# Reshaping a minibinder against a Pedobacter DUF2004 protein

The target was a DUF2004 domain-containing protein from Pedobacter.

Target sequence: MITLNFEMYHCSTTQPVKVHINIDDEFWFTSIDGNFKGSFVVDKNDPIGYSTEDAELKEYLEGIGMYLRDNDAKHHLADLLMKKYGDNLKAFQFTNNDILELVADEDTDIEEFGACIKDHIYDDVAFESKLSVVLSKEGDDYTVDFDIN

Starting minibinder: QTKEEALEKFIENVERMVKRRLEREGREKLTDEEYEEVAEKMGKIGVETVGLDSEEIFKRAFRNR

Folding the sequences together gives this model.
């Protein structure tokens, strides 16, 4: 079972709604602000990319779809970085949708490496939302941070 | 949304999942073992989502199968 938790703005409200999704196989069981609304599925024939038979969930699905596509674009960037800089990068992890942690090997000069990544990263960015990148190396607590967007 | 409304909606979703499987496989019903497997699998989500465990899911969704 995979669980997702995030917030998104819905309608013209000043407060975001809290989205909780439990994924089992093809069904994405969804609660909004602690209220179970139903389930949705991946649907390539739907303009949003997802669909639901639960009327109460339909109004949230565009916002959920936007979040999921944004999250996918950020993960795609992380995969590209691992491919492009595989000689230096050992691992990555998302703390949440807005923070990407990168870990380089212990021999990497992360000040110089971080500057290199920052100078070239916009060639690979396919999202407009903010992403904070936190670069460290194995065996050292020091980090080099920068923001995308 | 009341607790009972959330429980009813969750059970409707479980029933929909089984119905889709039966239609896909050309069957009228699952075996007793298969119903128990679905209830156990859905129980992991149901406890977290609406406070239903696998025994309650079986009773509410699959009783009289």
């Amino acid at each position: 079972m995979i669980t997702l938790n995030f917030e998104m703005y819905h309608c013209s409200t000043t407060q975001p709604v809290k989205v909780h999704i439990n994924i089992d196989d093809e069904f994405w069981f969804t609660s909004i602000d602690g209220n179970f609304k139903g389930s949705f599925v991946v649907d390539k024939n739907d303009p949003i990319g997802y669909s639901t038979e639960d009327a109460e969930l339909k109004e949230y699905l565009e916002g959920i779809g936007m979040y999921l596509r944004d999250n996918d674009a950020k993960h795609h960037l992380a995969d590209l970085l691992m491919k492009k800089y595989g000689d230096n990068l050992k691992a990555f992890q998302f703390t949440n949708n807005d923070i990407l942690e990168l870990v380089a090997d212990e021999d990497t000069d992360i000040e110089e490496f971080g500057a290199c990544i920052k100078d070239h990263i916009y060639d690979d960015v396919a999202f407009e939302s903010k992403l904070s990148v936190v670069l460290s190396k194995e065996g050292d607590d020091y980090t080099v941070d920068f923001d995308i967007n | 949304q009341t607790k009972e409304e959330a429980l009813e909606k969750f059970i409707e979703n479980v029933e929909r999942m089984v119905k889709r499987r039966l239609e896909r496989e050309g069957r009228e019903k699952l075996t007793d073992e298969e119903y128990e497997e679905v209830a156990e699998k859905m129980g992991k989500i149901g406890v977290e989502t609406v406070g239903l465990d696998s025994e309650e899911i079986f009773k509410r969704a699959f009783r009289n199968r």

Every structure and binding effect described here was predicted by computation, not measured.

## The two helices and the target's strands

The first variant changed the binder's Phe10 to Tyr and Asn13 to Tyr, both in helix 1, and the modelled interface deteriorated. Phe10 had rested against the target's Phe29 and Phe36, whereas Tyr10 kept only Phe36. Tyr13 still hydrogen-bonded to target Ser39 but lost asparagine's bond to that residue's backbone. Either loss may have mattered. The starting design remained the parent, the best design so far and the basis for the next variant.

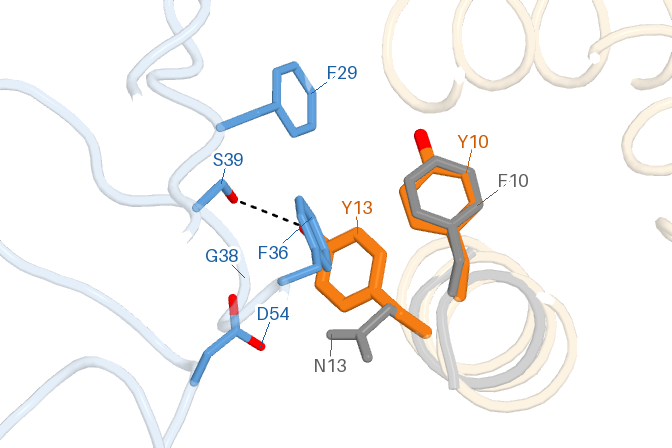
Phe10 to Tyr and Asn13 to Tyr, with the old binder laid onto the new pose, old side chains in gray, new ones in orange, and target Phe29, Phe36 and Ser39 in blue. These views use one predicted model apiece and draw its polar contacts as dashes; the description keeps to bonds found in a majority of the models.

Asn13 to Tyr alone had a strongly negative predicted effect. Asparagine had fitted against target Gly38 while bonding to Ser39, but this variant could not be placed reliably. A large ring may be hard to accommodate there, though the contacts did not explain why it cost less alongside Tyr10.

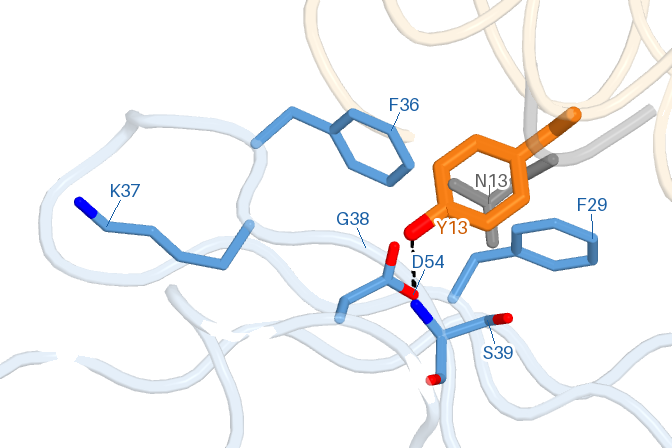
Asn13 to Tyr, with target Phe36, Gly38, Ser39 and Asp54.

Pairing Phe10 to Ile with Met42 to Tyr, in helix 2, gave a variant that underperformed in silico. Ile10, like Tyr10, reached target Phe36 but not Phe29. Tyr42 stayed against Phe29 and hydrogen-bonded to target Asp24, while binder Thr49 lost its bond to target Asn22. Thinner coverage of the target's aromatic rings was one plausible cause.

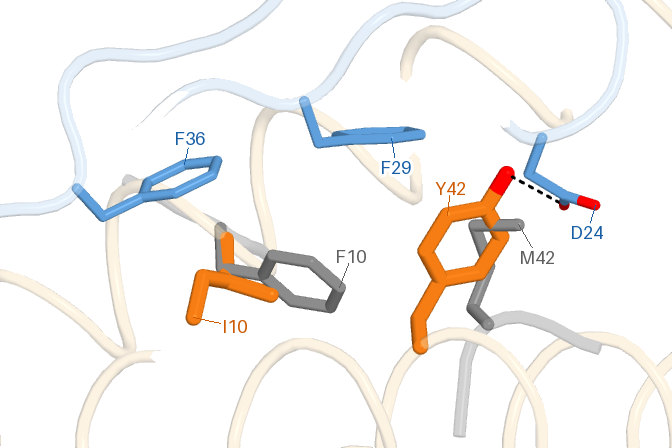
Met42 to Tyr and Phe10 to Ile, with target Asp24, Phe29 and Phe36.

In helix 2, Lys41 to Leu with Glu48 to Phe was inferior by the score. Leu41 still touched target Asp24 but had no charge to sustain lysine's salt bridge. Phe48 lay against target His20, where glutamate had met Met1. The cost could not be assigned to either replacement alone.

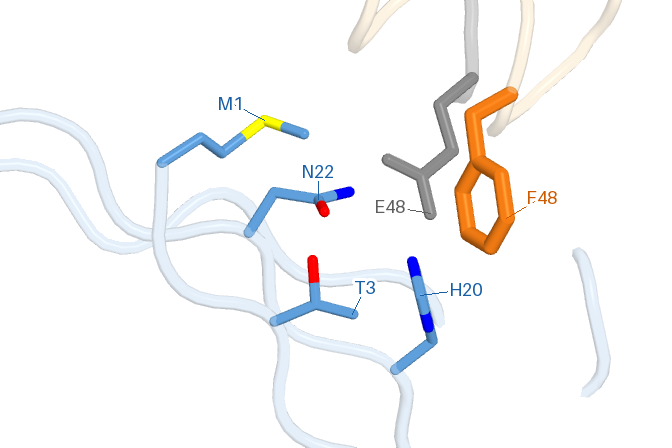
Glu48 to Phe, with target Met1, His20 and Asn22.

Lys9 to Gly, in helix 1, was predicted to be harmless. Lysine had lain along target Phe36 and Lys37 and formed a salt bridge with Glu56; glycine only grazed Phe36. Those contacts were perhaps dispensable, or offset by new ones from binder Thr49 to target Phe29 and Ser31. With no gain, the replacement was not kept.

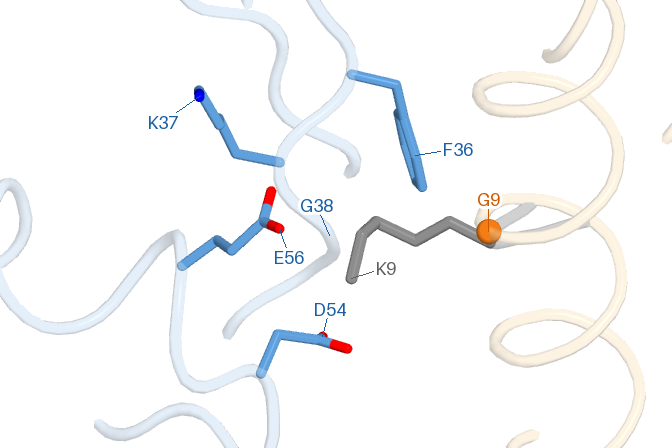
Lys9 to Gly, with target Phe36, Lys37 and Glu56.

When Asn13 to Tyr was combined with Ile45 to Ser and Glu48 to Ser, the modelled interface deteriorated sharply, and no dependable arrangement emerged. In the parent, Ile45 reached from helix 2 to target Met1, Asp24 and Phe29. Serine would offer less nonpolar surface there, but Tyr13 alone had already caused a similar collapse.

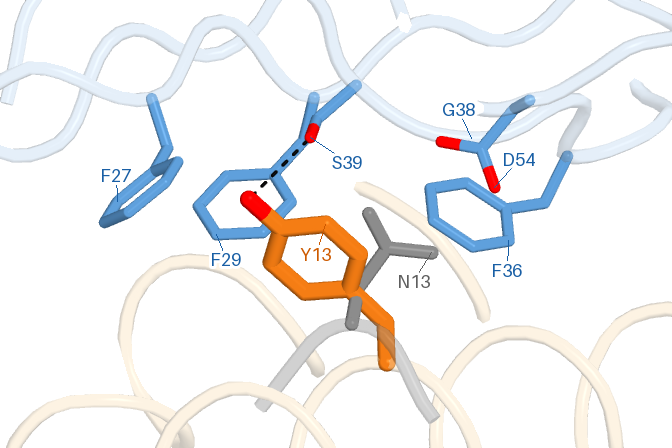
Asn13 to Tyr, with target Phe27, Phe29, Gly38 and Ser39.

## The edges near target Met1 and Phe27, and the patch between

Glu48 to Leu had an essentially neutral predicted effect. Leucine leaned on target Met1 just as glutamate had, suggesting that the negative charge contributed little and that a greasier side chain was no advantage in itself.

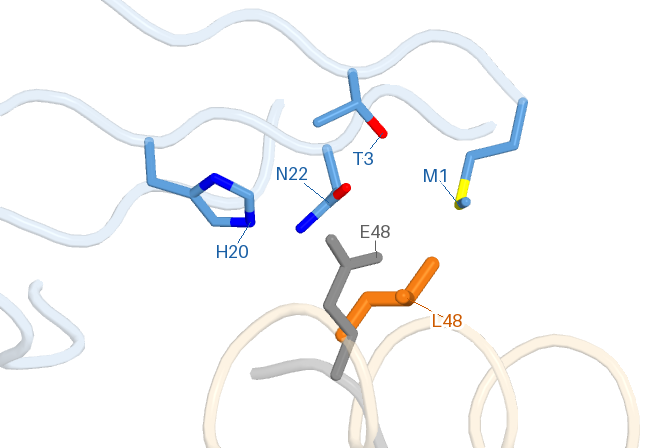
Glu48 to Leu, with target Met1, His20 and Asn22.

A variant carrying Arg20 to Phe, Lys44 to Glu and Glu48 to Gln came out level with the parent by the score. In helix 1, Phe20 gave up arginine's salt bridge to target Glu53 and sat against Glu26 and Phe27. Position 44, previously without a steady contact, only brushed target Met1, while Gln48 added a hydrogen bond to target Asn22. Gains and losses may have cancelled.

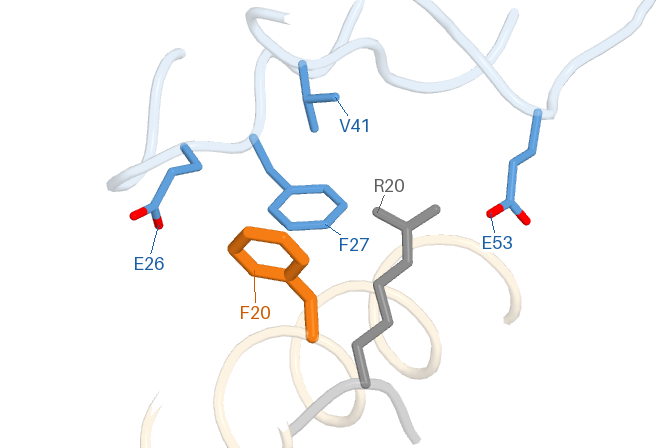
Arg20 to Phe, with target Glu26, Phe27 and Glu53.

Phe10 to Tyr, Asn13 to Val and Glu48 to Gln together also made little difference in silico. This time Tyr10 met both target Phe29 and Phe36, and Gln48 stayed on Met1. Val13 exchanged the bonds to target Ser39 for contact with the same two rings, so compact nonpolar packing may have compensated for the lost polar contacts.

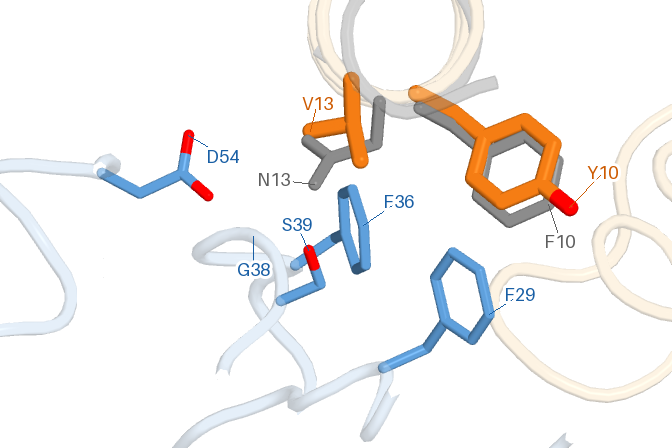
Asn13 to Val and Phe10 to Tyr, with target Phe29, Phe36 and Ser39.

Gln1 to Lys, Met42 to Gln and Glu48 to Tyr were jointly predicted to be very harmful, leaving the binder's position uncertain. In the parent, still the starting design, the terminal Gln1 bonded to the backbone of target Phe36, and Met42 covered target Asp24 and Phe29. Polar glutamine may suit that last ring poorly, but its effect was not isolated.

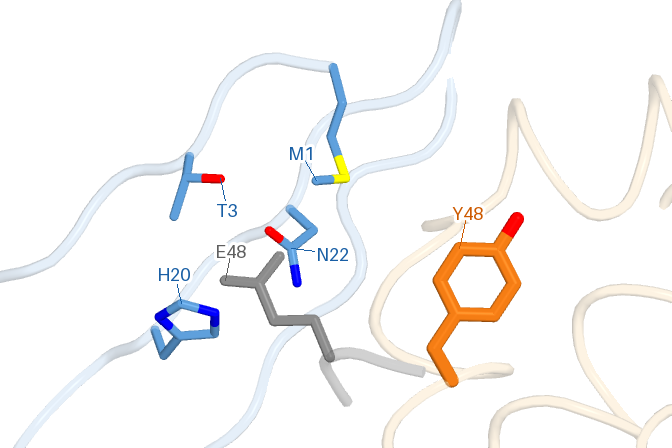
Glu48 to Tyr, with the variant laid onto the earlier design's pose beside target Met1, His20 and Asn22.

With Glu48 to Ser alone, the modelled interface improved. Serine kept the contact with target Met1, hydrogen-bonded to Asn22 and used its own backbone to bond to His20. Next door, binder Thr49 gained contact with target Phe29 and a backbone hydrogen bond to Ser31. The small polar side chain probably helped this part of helix 2 settle against the strands. This variant became the parent.

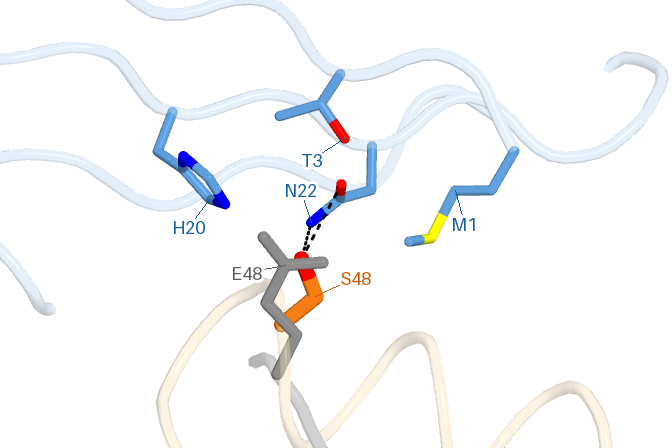
Glu48 to Ser, with target Met1, His20 and Asn22.

## Helix 1, the amino terminus and the target's acidic loop

Arg16 to Tyr underperformed badly in silico and yielded no trustworthy complex. From helix 1, arginine had formed salt bridges with target Glu53 and Asp54. A neutral ring cannot supply that charge pairing, which suggested that Arg16 anchored the binder to this acidic loop.

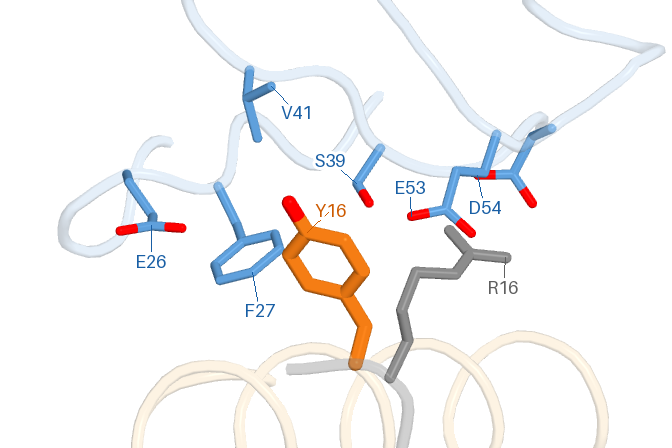
Arg16 to Tyr, with the variant laid onto the earlier design's pose beside target Glu53 and Asp54.

The predicted effect of Gln1 to Glu with Ser48 to Ala was negative. Glu1 preserved glutamine's contacts with target Asn35 and Phe36. Over in helix 2, Ala48 retained target Met1 and His20 but, lacking a hydroxyl, lost the bond to Asn22. That was the visible loss, although the added charge at position 1 could also have contributed.

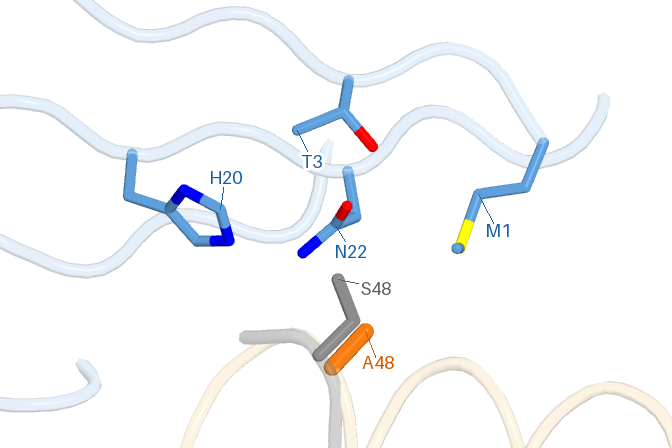
Ser48 to Ala, with target Met1, His20 and Asn22.

Changing Gln1 to Val and Arg20 to Val produced a variant far inferior by the score. Val1 lost the bond to the backbone of target Phe36 and scarcely reached Asn35. Val20 stayed on target Phe27 without the salt bridge to Glu53. Releasing polar contacts at two separate sites may have been too much at once.

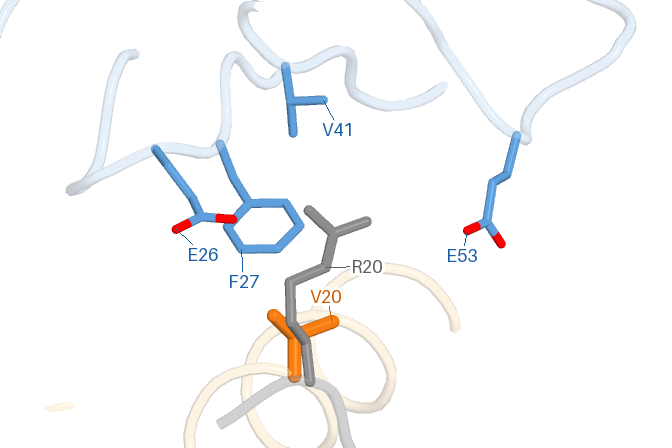
Arg20 to Val, with target Glu26, Phe27 and Glu53.

Phe10 to Ile with Asn13 to Asp was predicted to be severely harmful, and the binder found no convincing placement. In this parent, Asn13 hydrogen-bonded to target Asp54 as well as Ser39. Aspartate lacks the amide's hydrogen-bond donor and might be repelled by Asp54, while Ile10 had earlier failed to reach target Phe29.

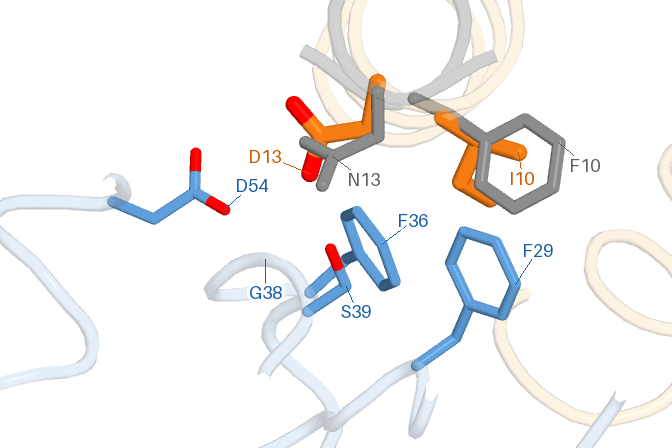
Asn13 to Asp and Phe10 to Ile, with target Phe29, Ser39 and Asp54.

## The strands around target Asn22 and Ser31

Lys41 to Thr with Thr49 to Gln outperformed the Ser48 parent in silico. Thr41 touched target Asp24 without the former salt bridge. Gln49 kept a hydrogen bond to target Asn22, and its side chain also bonded to Ser31 and the backbones of Phe29 and Ser31. A longer side chain ending in an amide, able both to donate and to accept, seemed the likelier source of the gain, but neither replacement was tested alone. Both were carried forward.

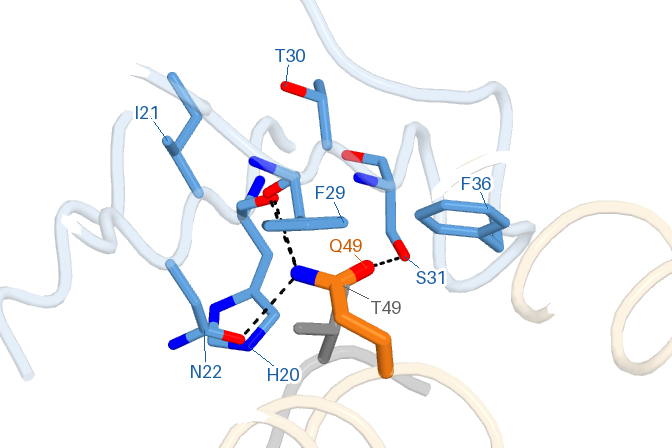
Thr49 to Gln, with target Asn22, Phe29, Thr30 and Ser31.

On that parent, Lys9 to Leu, Arg20 to Val and Ser48 to Gln had a positive predicted effect. Leu9 stayed against target Phe36 and Lys37 while shedding salt bridges to Asp54 and Glu56. Val20 kept target Phe27 but lost arginine's contact with Val41 and its salt bridge, here to Glu26. Gln48 bonded to target His20 and Asn22 as serine had and also nestled against both, and binder Gln49 gained a bond to the backbone of target Thr30. A closer fit along the strands may have outweighed the lost charge pairs. All three replacements were kept.

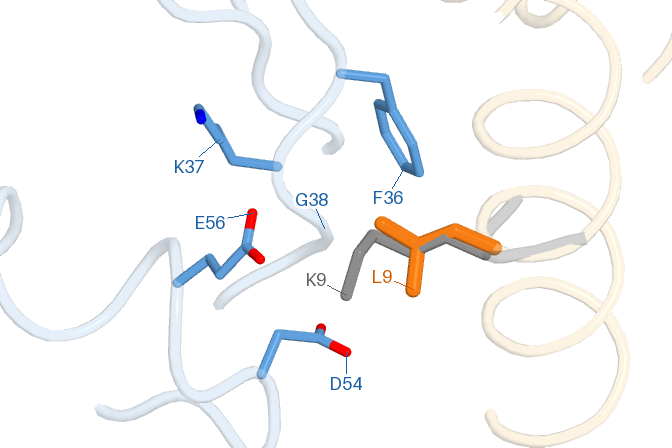
Lys9 to Leu, with target Phe36, Lys37, Asp54 and Glu56.

## The whole interface

That variant was the best overall, far superior to the start by the score and with a confidently predicted interface. It differed from the starting binder by Lys9 to Leu, Arg20 to Val, Lys41 to Thr, Glu48 to Gln and Thr49 to Gln.

Final minibinder: QTKEEALELFIENVERMVKVRLEREGREKLTDEEYEEVAETMGKIGVQQVGLDSEEIFKRAFRNR

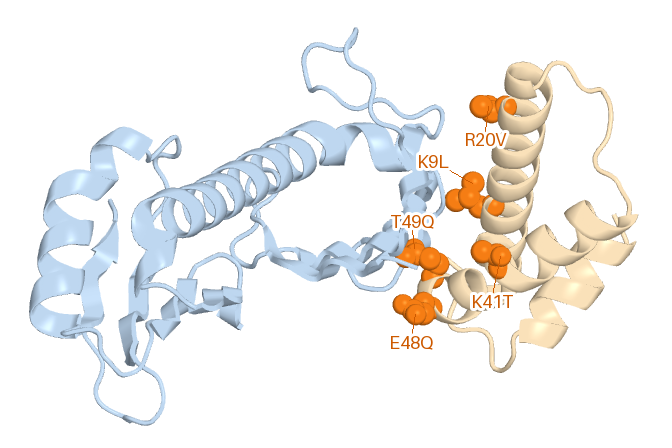
The whole final complex, with the target in pale blue, the binder in pale orange and the side chains that differ from the start as orange spheres.

The predictions favored a nonpolar center over the target's Phe27, Phe29 and Phe36, supplied by binder Phe10, Met17, Met42 and Ile45 and flanked by Leu9 and Val20. Around it they favored well-placed polar groups on the binder: Gln1 at the backbone of target Phe36, compact Asn13 at target Ser39, and positively charged Arg16 at target Glu53 and Asp54. On helix 2 they preferred neutral hydrogen-bonding side chains, with serine or glutamine at 48 facing target His20 and Asn22, and glutamine at 49 reaching the strand backbone.

Positive charges at binder positions 9, 20 and 41 were expendable in suitable combinations. The clearest things to avoid were tyrosine at 13 and tyrosine in place of Arg16. More tentatively, since these came with other replacements, the predictions disfavored aspartate at 13, isoleucine at 10, valine at 1, glutamine or tyrosine at 42, and alanine or an aromatic ring at 48.